Researcher: How does an antibody grip a site where lysines, with long hydrocarbon stems and positive tips, crowd beside exposed backbone and small hydrophobic side chains? That is the problem posed by this PAAR domain-containing protein from Psychrobacter.

The target sequence is: MAAYITVGAKTSHGGTVISGSPHTTHNGIPVARRGDKVICKKCKKVTTILSGDASFIVDGAPIARGGDVTSCGAKLIASQQSFAESDFDVMGVEQAAPLQFPKATL

The starting antibody Fv is: VH: EVKLVESGGGLVAPGGSLKLSCAASGFTFSDYDMSWVRQTPEKRLEWVAYIMAEPGYEYYPDTVKGRFTISRDNAKNTLYLQMSSLKSEDTAIYYCIREDGPIYYWGQGTTLTVSS VL: DVLMTQTPLSLPVSLGDQASISCRSSQTVVDDDGEIDLEWYLQKPGQSPKLLIYRASNRFSGVPDRFSGSGSGTDFTLKISRVEAEDLGVYYCFQDFTLPDTFGGGTKLEIK

The predicted pose of the binder on its target:
């Protein structure tokens, strides 16, 4: 069971997730994915989420989980326990694309 | 020496708008993240806006999000705070901050009063 | 947001007394390298806040050794071993671990 990430989630460096899916939300808050951006004030840069759940693709990218890493080495912190897949506001919208992942970002 | 001089404060009616400026000198302005901090008449300190040097991402607490906009002009070494939909709660001294944590450089402040 | 709670709000003292100010954060301000992102400031009347202690326990340049900071995780303390008149004012704790950076509500150190 995965603890999925939304915009505003924190990292082990104190960073903050600042981008997510334009279409998929939980309680009105965009879900974050591999390739989404994180402000890391400790590292003084915008970083990128490098990993996600390949079994759950949101707008073309794996959904991010607690424990997934960013390009500066921080780990995403889920705000509480995992969300059930039925808790997302796009339930019933089919994401039928074959397994496609964004290219790694620098 | 690092110098930050705020200006543009004044008296504004509720619902009004005002733009603050902060003139920076003594350092390479484009290299540093910048912020605004305000102090209310009750002496409470609140961080109200943050802007990265690169790539220029902005961050706001919920209390001002959607009403305040931080911006910078690196050619003029100037930081700005555009404030709109002002409320009496926005009455404060506004300080310009050079981000250099844990050592932050503070300006002298400029006062905004929101009163009918 | 990280809520910073200071106690007491007002601390009346006599000159020469020891003073102790508590600050608690609603979540950890310690990163995964063990860096403690908590500062203490003193604001005297008519001035901007001035840094006293950075990273919980390090005195800033020029700060007398009667000031000391301690704590970790979510519980932090500022101590003044013998209060002098120049120490009067409002003390703030401040976290810069995560955005938005946040301040405690302040503790006014004043004469009895």
């Amino acid at each position: 069971m995965a603890a999925y990430i939304t915009v505003g989630a924190k990292t082990s460096h104190g960073g903050t997730v600042i981008s997510g899916s334009p279409h998929t939300t939980h309680n009105g808050i965009p879900v974050a994915r591999r390739g989404d951006k994180v402000i890391c004030k400790k590292c003084k840069k915008v970083t990128t989420i490098l990993s996600g759940d390949a079994s759950f693709i949101v707008d073309g990218a794996p959904i991010a989980r607690g424990g997934d890493v960013t390009s500066c080495g921080a780990k995403l912190i889920a705000s509480q326990q995992s969300f059930a897949e039925s808790d997302f506001d796009v339930m019933g919208v089919e994401q039928a694309a074959p397994l496609q992942f964004p290219k790694a970002t620098l | 020496e690092v110098k930050l001089v705020e200006s543009g404060g004044g008296l504004v009616a509720p619902g009004g708008s005002l733009k603050l400026s902060c003139a920076a000198s003594g350092f390479t302005f484009s290299d540093y993240d910048m912020s605004w901090v305000r102090q209310t008449p009750e002496k409470r300190l609140e961080w109200v806006a943050y802007i990265m040097a690169e790539p220029g991402y902005e961050y706001y607490p919920d209390t001002v999000k959607g009403r305040f906009t931080i911006s910078r002009d690196n050619a003029k070494n100037t930081l700005y705070l555009q404030m709109s939909s002002l409320k009496s709660e926005d009455t404060a001294i506004y300080y310009c901050i050079r981000e250099d944590g844990p050592i932050y450089y503070w300006g002298q402040g400029t006062t905004l009063t929101v009163s009918s | 947001d990280v809520l910073m709670t200071q106690t007491p709000l007002s601390l009346p003292v006599s000159l020469g007394d020891q003073a102790s100010i508590s600050c608690r954060s609603s979540q950890t301000v310690v990163d995964d390298d063990g860096e403690i992102d908590l500062e203490w400031y003193l604001q005297k009347p008519g001035q901007s806040p001035k840094l006293l202690i950075y990273r919980a326990s390090n005195r800033f340049s020029g700060v007398p050794d009667r000031f000391s900071g301690s704590g970790s995780g979510t519980d932090f303390t500022l101590k003044i071993s013998r209060v002098e008149a120049e120490d009067l004012g409002v003390y703030y704790c401040f976290q810069d671990f995560t955005l938005p950076d946040t301040f405690g509500g302040g503790t006014k150190l004043e004469i009895k």

Modeller: Each verdict here comes from a predicted structure and its computed interface, with no laboratory measurement behind it. H: and L: mark the antibody's heavy and light chains, each numbered sequentially, and residues without a prefix belong to the target.

Researcher: The first round is H:G101R, in CDR-H3, where the glycine has no stable contact with the target.

Modeller: Predicted affinity increases, and this becomes the running best. The arginine lies against K41 and K42. Despite the like charges, its long side chain probably supplies packing surface that glycine lacks.

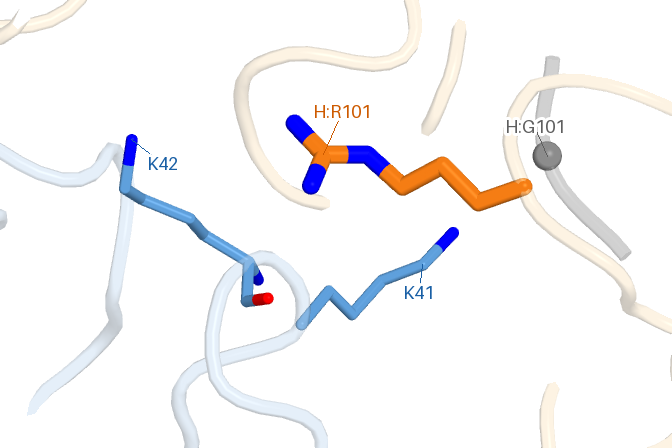
H:G101R beside K41 and K42, with the old side chain gray, the new one orange and target residues blue. In every panel, a dashed line is a polar contact in that particular model; some don't hold up in repeat predictions, and the text doesn't count them.

Researcher: What about L:F97L? This CDR-L3 phenylalanine rests on H13 and G14.

Modeller: The modelled interface deteriorates sharply. Leucine reaches only G14, L:T98 loses its hydrogen bonds to K10 and the G14 backbone, and H:R101 leaves K41. A new salt bridge from L:D32 to K42 does not compensate. The flat ring likely both covers H13 and positions the loop.

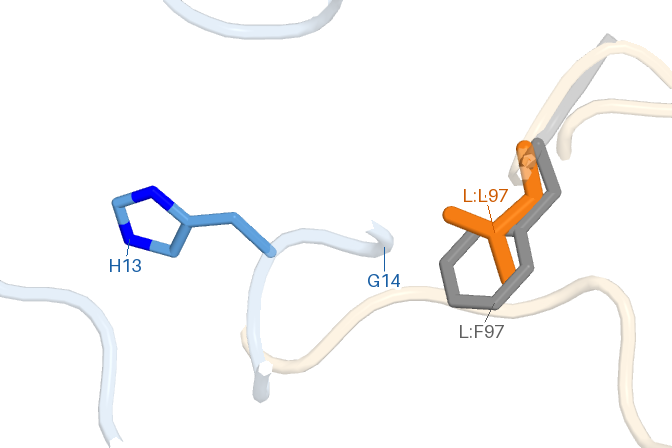
L:F97L near H13 and G14, with the old binder laid onto the new pose.

Researcher: In CDR-H2, H:Y59 only grazes K10 and T16. How does H:Y59H fare?

Modeller: It is predicted to be harmless but brings no gain, so the tyrosine stays. Histidine makes no lasting contact, and H:P55 comes off V46. These contacts seem to contribute little in this design.

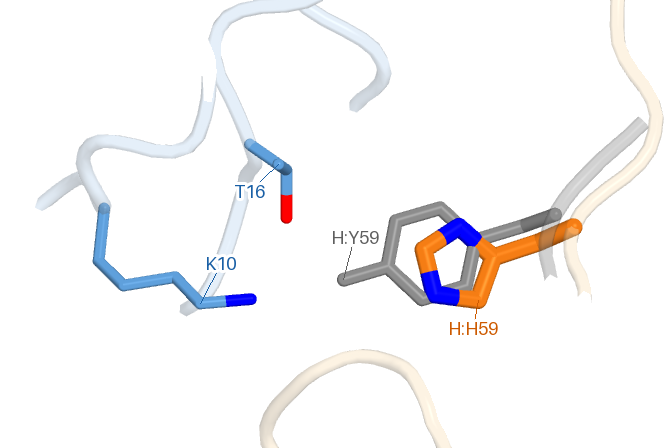
H:Y59H with K10 and T16.

Researcher: L:F97Y adds a hydroxyl to the ring that sits on H13 and G14.

Modeller: That ranks lower than the running best. Tyrosine keeps both contacts and adds hydrogen bonds to the backbone of S12 and G14, so the contacts do not explain the drop. Possibly those bonds fail to repay the cost of stripping water from the hydroxyl.

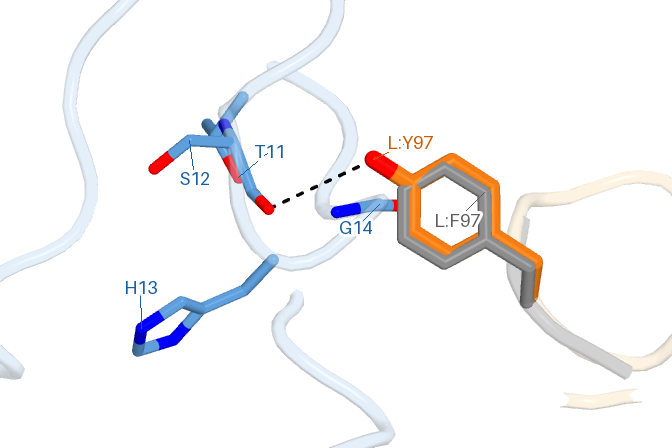
L:F97Y with T11, S12, H13 and G14.

Researcher: H:Y104K comes together with L:E35D. The CDR-H3 tyrosine brushes K41, and the CDR-L1 glutamate brushes K42.

Modeller: The pair is predicted to be harmful. The new lysine puts a positive charge near K41, while the aspartate remains at the fringe of K42. Repulsion is plausible, but the two effects cannot be separated.

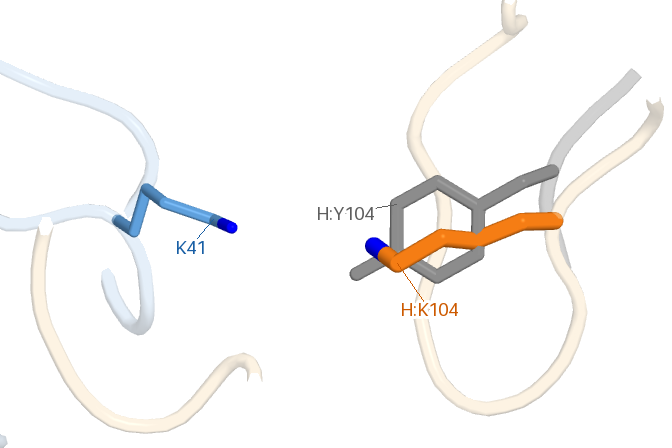
H:Y104K with K41.

Researcher: L:L99, in CDR-L3, packs against K41 and hydrogen-bonds to K10 through its own backbone. What does L:L99Y do?

Modeller: Predicted affinity decreases. Tyrosine keeps both interactions, but H:E99 loses its salt bridge to K41, H:Y50 parts from K41 and H:M52 from V46. The charge of H:R101 also ends up near K41. The larger ring appears to disturb how the heavy chain surrounds that lysine.

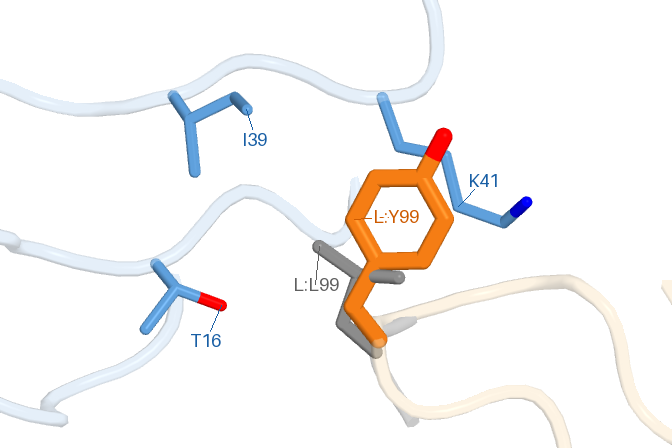
L:L99Y with T16, I39 and K41.

Researcher: L:D101R reverses the charge of a CDR-L3 aspartate that forms a salt bridge with K41.

Modeller: It ranks far lower, and the prediction no longer settles on a reliable binding arrangement. Replacing the lysine's acidic partner with a cation presumably turns attraction into repulsion.

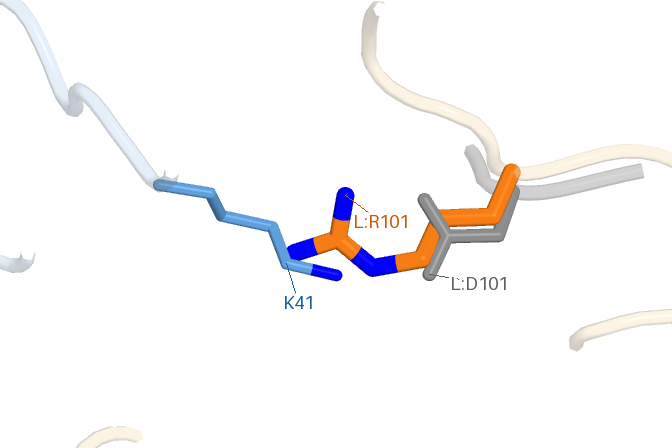
L:D101R near K41, with the variant laid onto the earlier design's pose.

Researcher: Now take H:Y57L with L:L99N. The CDR-H2 tyrosine contacts I18, and the leucine has its K41 packing and backbone bond to K10.

Modeller: Together they make the modelled interface deteriorate. H:L57 reaches both I18 and I39. L:N99 keeps the backbone bond but no longer packs against K41, and neither does H:Y50. A short polar side chain may cover the lysine's stem poorly, though either edit could be responsible.

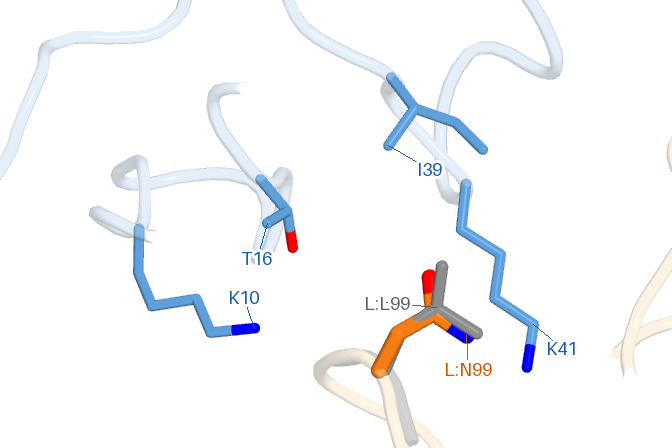
L:L99N with K10, T16, I39 and K41.

Researcher: And L:L99H alone, at that same position between K10 and K41?

Modeller: Histidine is predicted to be harmful. It preserves the leucine's contacts, and H:R101 and L:D96 gain hydrogen bonds with K41, although the arginine's charge draws close to it. Meanwhile H:Y50, H:M52 and H:P55 lose packing on K41, K45 and V46 respectively. All three designs replacing this leucine lose the H:Y50 contact, suggesting that its shape helps both chains fit around K41.

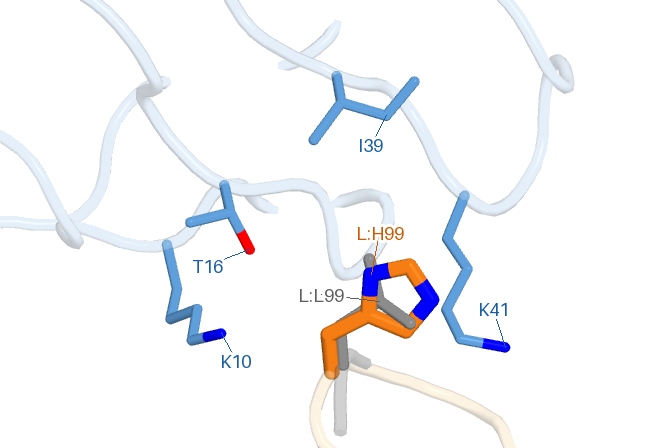
L:L99H with K10, T16, I39 and K41.

Researcher: CDR-L1 gets L:D32H and L:D33Y. L:D32 sits against S12 and forms hydrogen bonds with it, one backbone to backbone. L:D33 has a salt bridge to K42.

Modeller: Predicted affinity decreases steeply, and no dependable pose emerges. Two rings in place of two small acids probably upset both charge pairing and loop fit, with each edit's share unknown.

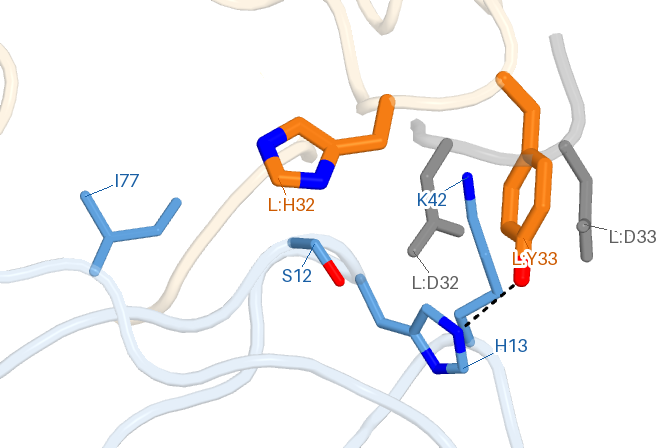
L:D32H and L:D33Y with S12, H13, K42 and I77.

Researcher: In CDR-H2, H:G56P accompanies H:Y57V. The glycine has no persistent target contact, and the tyrosine leans on I18.

Modeller: This design ranks higher, so both edits join H:G101R in the running best. Valine touches I18, I39 and V46, and H:Y59 gains contact with I39 as H:M52 gives it up. Proline stays clear of the target. A compact branched side chain may suit this hydrophobic patch, and proline may stiffen the loop, but neither is tried alone.

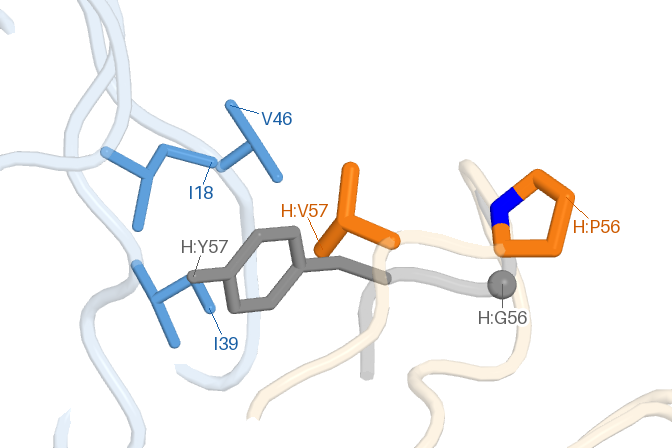
H:Y57V and H:G56P with I18, I39 and V46.

Researcher: What of L:D37Y in CDR-L1 plus L:F60Y in CDR-L2? Neither original residue holds on to the target.

Modeller: The ranking is essentially unchanged, and neither is kept. L:Y37 just skims K42, and L:Y60 stays out of reach. L:D32 gains a salt bridge to K42 and L:T98 a hydrogen bond to T16, while H:R101 loses its K42 packing and brings its charge near K41. These shifts may cancel.

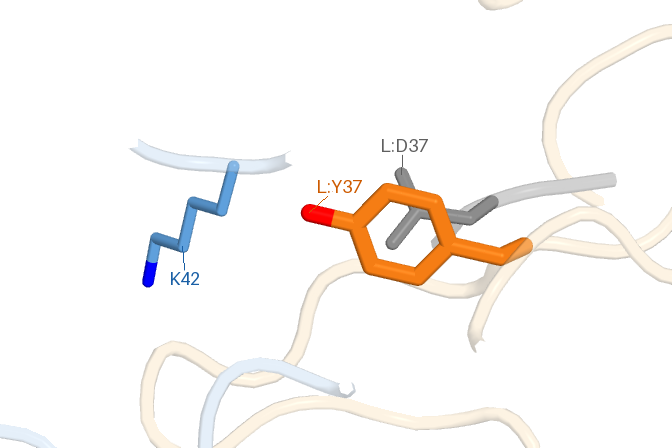
L:D37Y with K42.

Researcher: L:D31F replaces a CDR-L1 aspartate that both packs against K42 and forms a salt bridge with it.

Modeller: That edit is predicted to be very harmful. Phenylalanine contacts H13 and K42, but the salt bridge is gone, and neighbouring L:D32 loses its hydrogen bonds and packing with S12. The bulky ring seems to cost the loop two anchors at once.

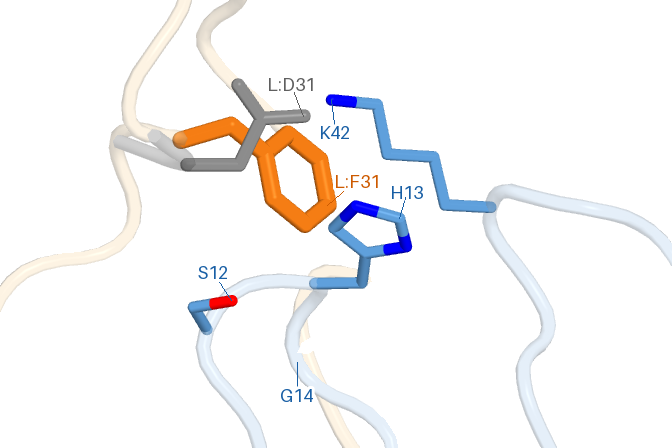
L:D31F with S12, H13, G14 and K42.

Researcher: H:V57Y is combined with H:E99G. The valine covers I18, I39 and V46, and the CDR-H3 glutamate makes a salt bridge with K41.

Modeller: The modelled interface deteriorates greatly. Tyrosine reaches I18 and I39 but misses V46, and H:M52 takes back I39 from H:Y59. Glycine offers K41 nothing. Since earlier running bests tolerate this tyrosine, I suspect the lost salt bridge, though the pairing leaves that unproven.

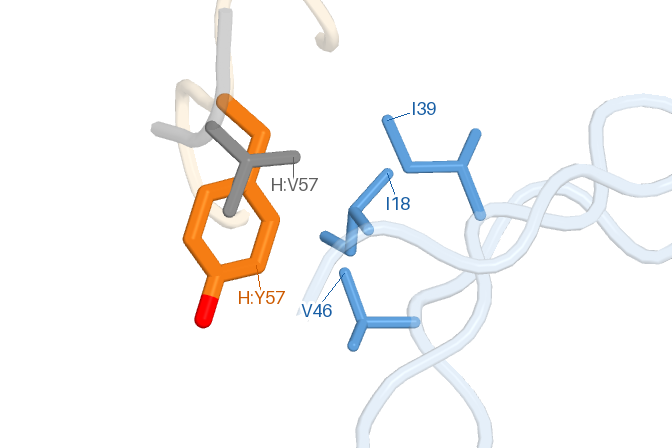
H:V57Y with I18, I39 and V46.

Researcher: How about L:D32P, at the aspartate that lies against S12 and hydrogen-bonds to it?

Modeller: It ranks lower. Proline still touches S12, but the hydrogen bonds disappear. That is the likely cause, as proline has neither a backbone NH nor a polar side chain.

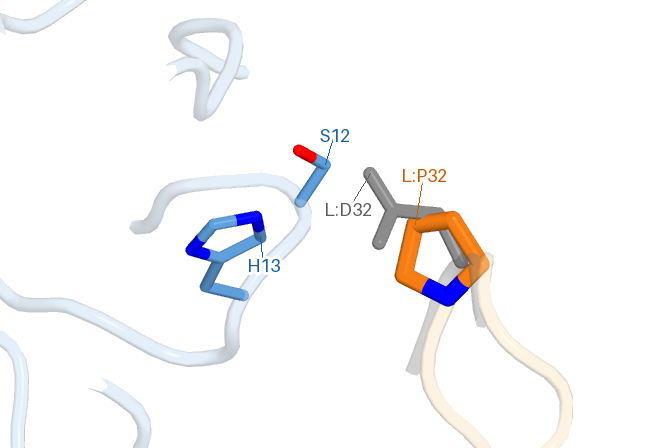
L:D32P with S12 and H13.

Researcher: And L:F60Y by itself, where the phenylalanine is not engaged with the target?

Modeller: It is predicted to be harmless, with no benefit, and the running best stands. The tyrosine also makes no stable contact, so its hydroxyl probably has nothing to add.

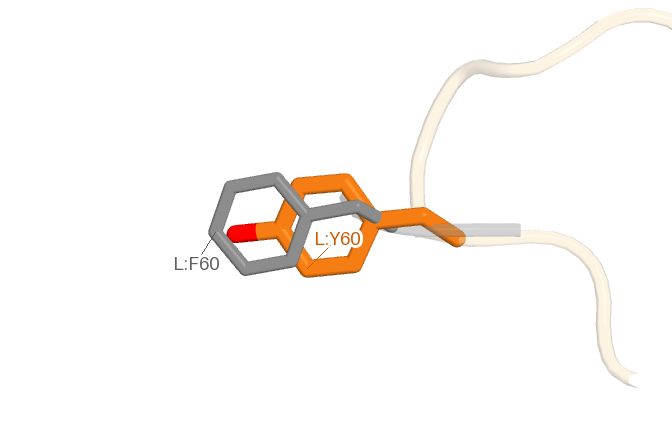
L:F60Y, with no target residue close enough to be drawn.

Researcher: Which design is best overall?

Modeller: The one carrying H:G101R, H:G56P and H:Y57V. It ranks far higher than the start, and its predicted interface is moderately confident.

Its sequence is: VH: EVKLVESGGGLVAPGGSLKLSCAASGFTFSDYDMSWVRQTPEKRLEWVAYIMAEPPVEYYPDTVKGRFTISRDNAKNTLYLQMSSLKSEDTAIYYCIREDRPIYYWGQGTTLTVSS VL: DVLMTQTPLSLPVSLGDQASISCRSSQTVVDDDGEIDLEWYLQKPGQSPKLLIYRASNRFSGVPDRFSGSGSGTDFTLKISRVEAEDLGVYYCFQDFTLPDTFGGGTKLEIK

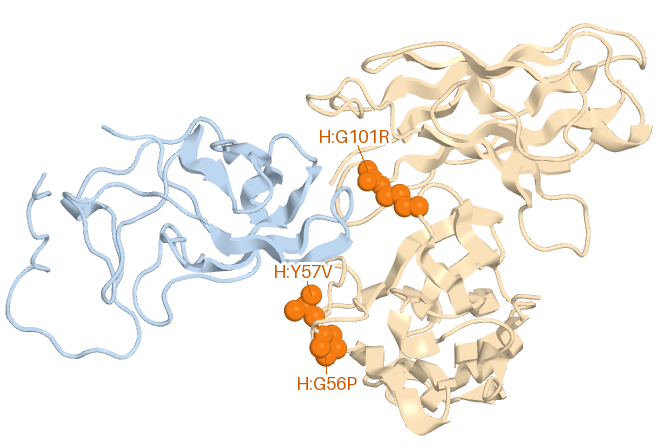
The whole final complex, with the target pale blue, the binder pale orange and side chains that differ from the start as orange spheres.

Researcher: So what does this target want from a binder?

Modeller: The predictions favor acids around its lysine tips: H:E99 and L:D101 for K41, and L:D31, L:D33 and L:E35 for K42. They also favor packing along those lysines, from H:Y50, L:L99 and H:R101, so a positive residue can help where it adds such contact.

On the stretch from K10 to G14, they favor hydrogen bonds from L:D32, L:T98 and the L:L99 backbone, with phenylalanine at L:97 over H13 and G14. The I18, I39 and V46 patch suits hydrophobic CDR-H2 residues, with valine at H:57 preferred when paired with proline at H:56.

They argue against removing or reversing the salt-bridging acids, putting proline at L:32, and using rings or polar side chains at L:99. Extra hydrogen bonds alone do not ensure a better modelled interface, especially when established packing is lost.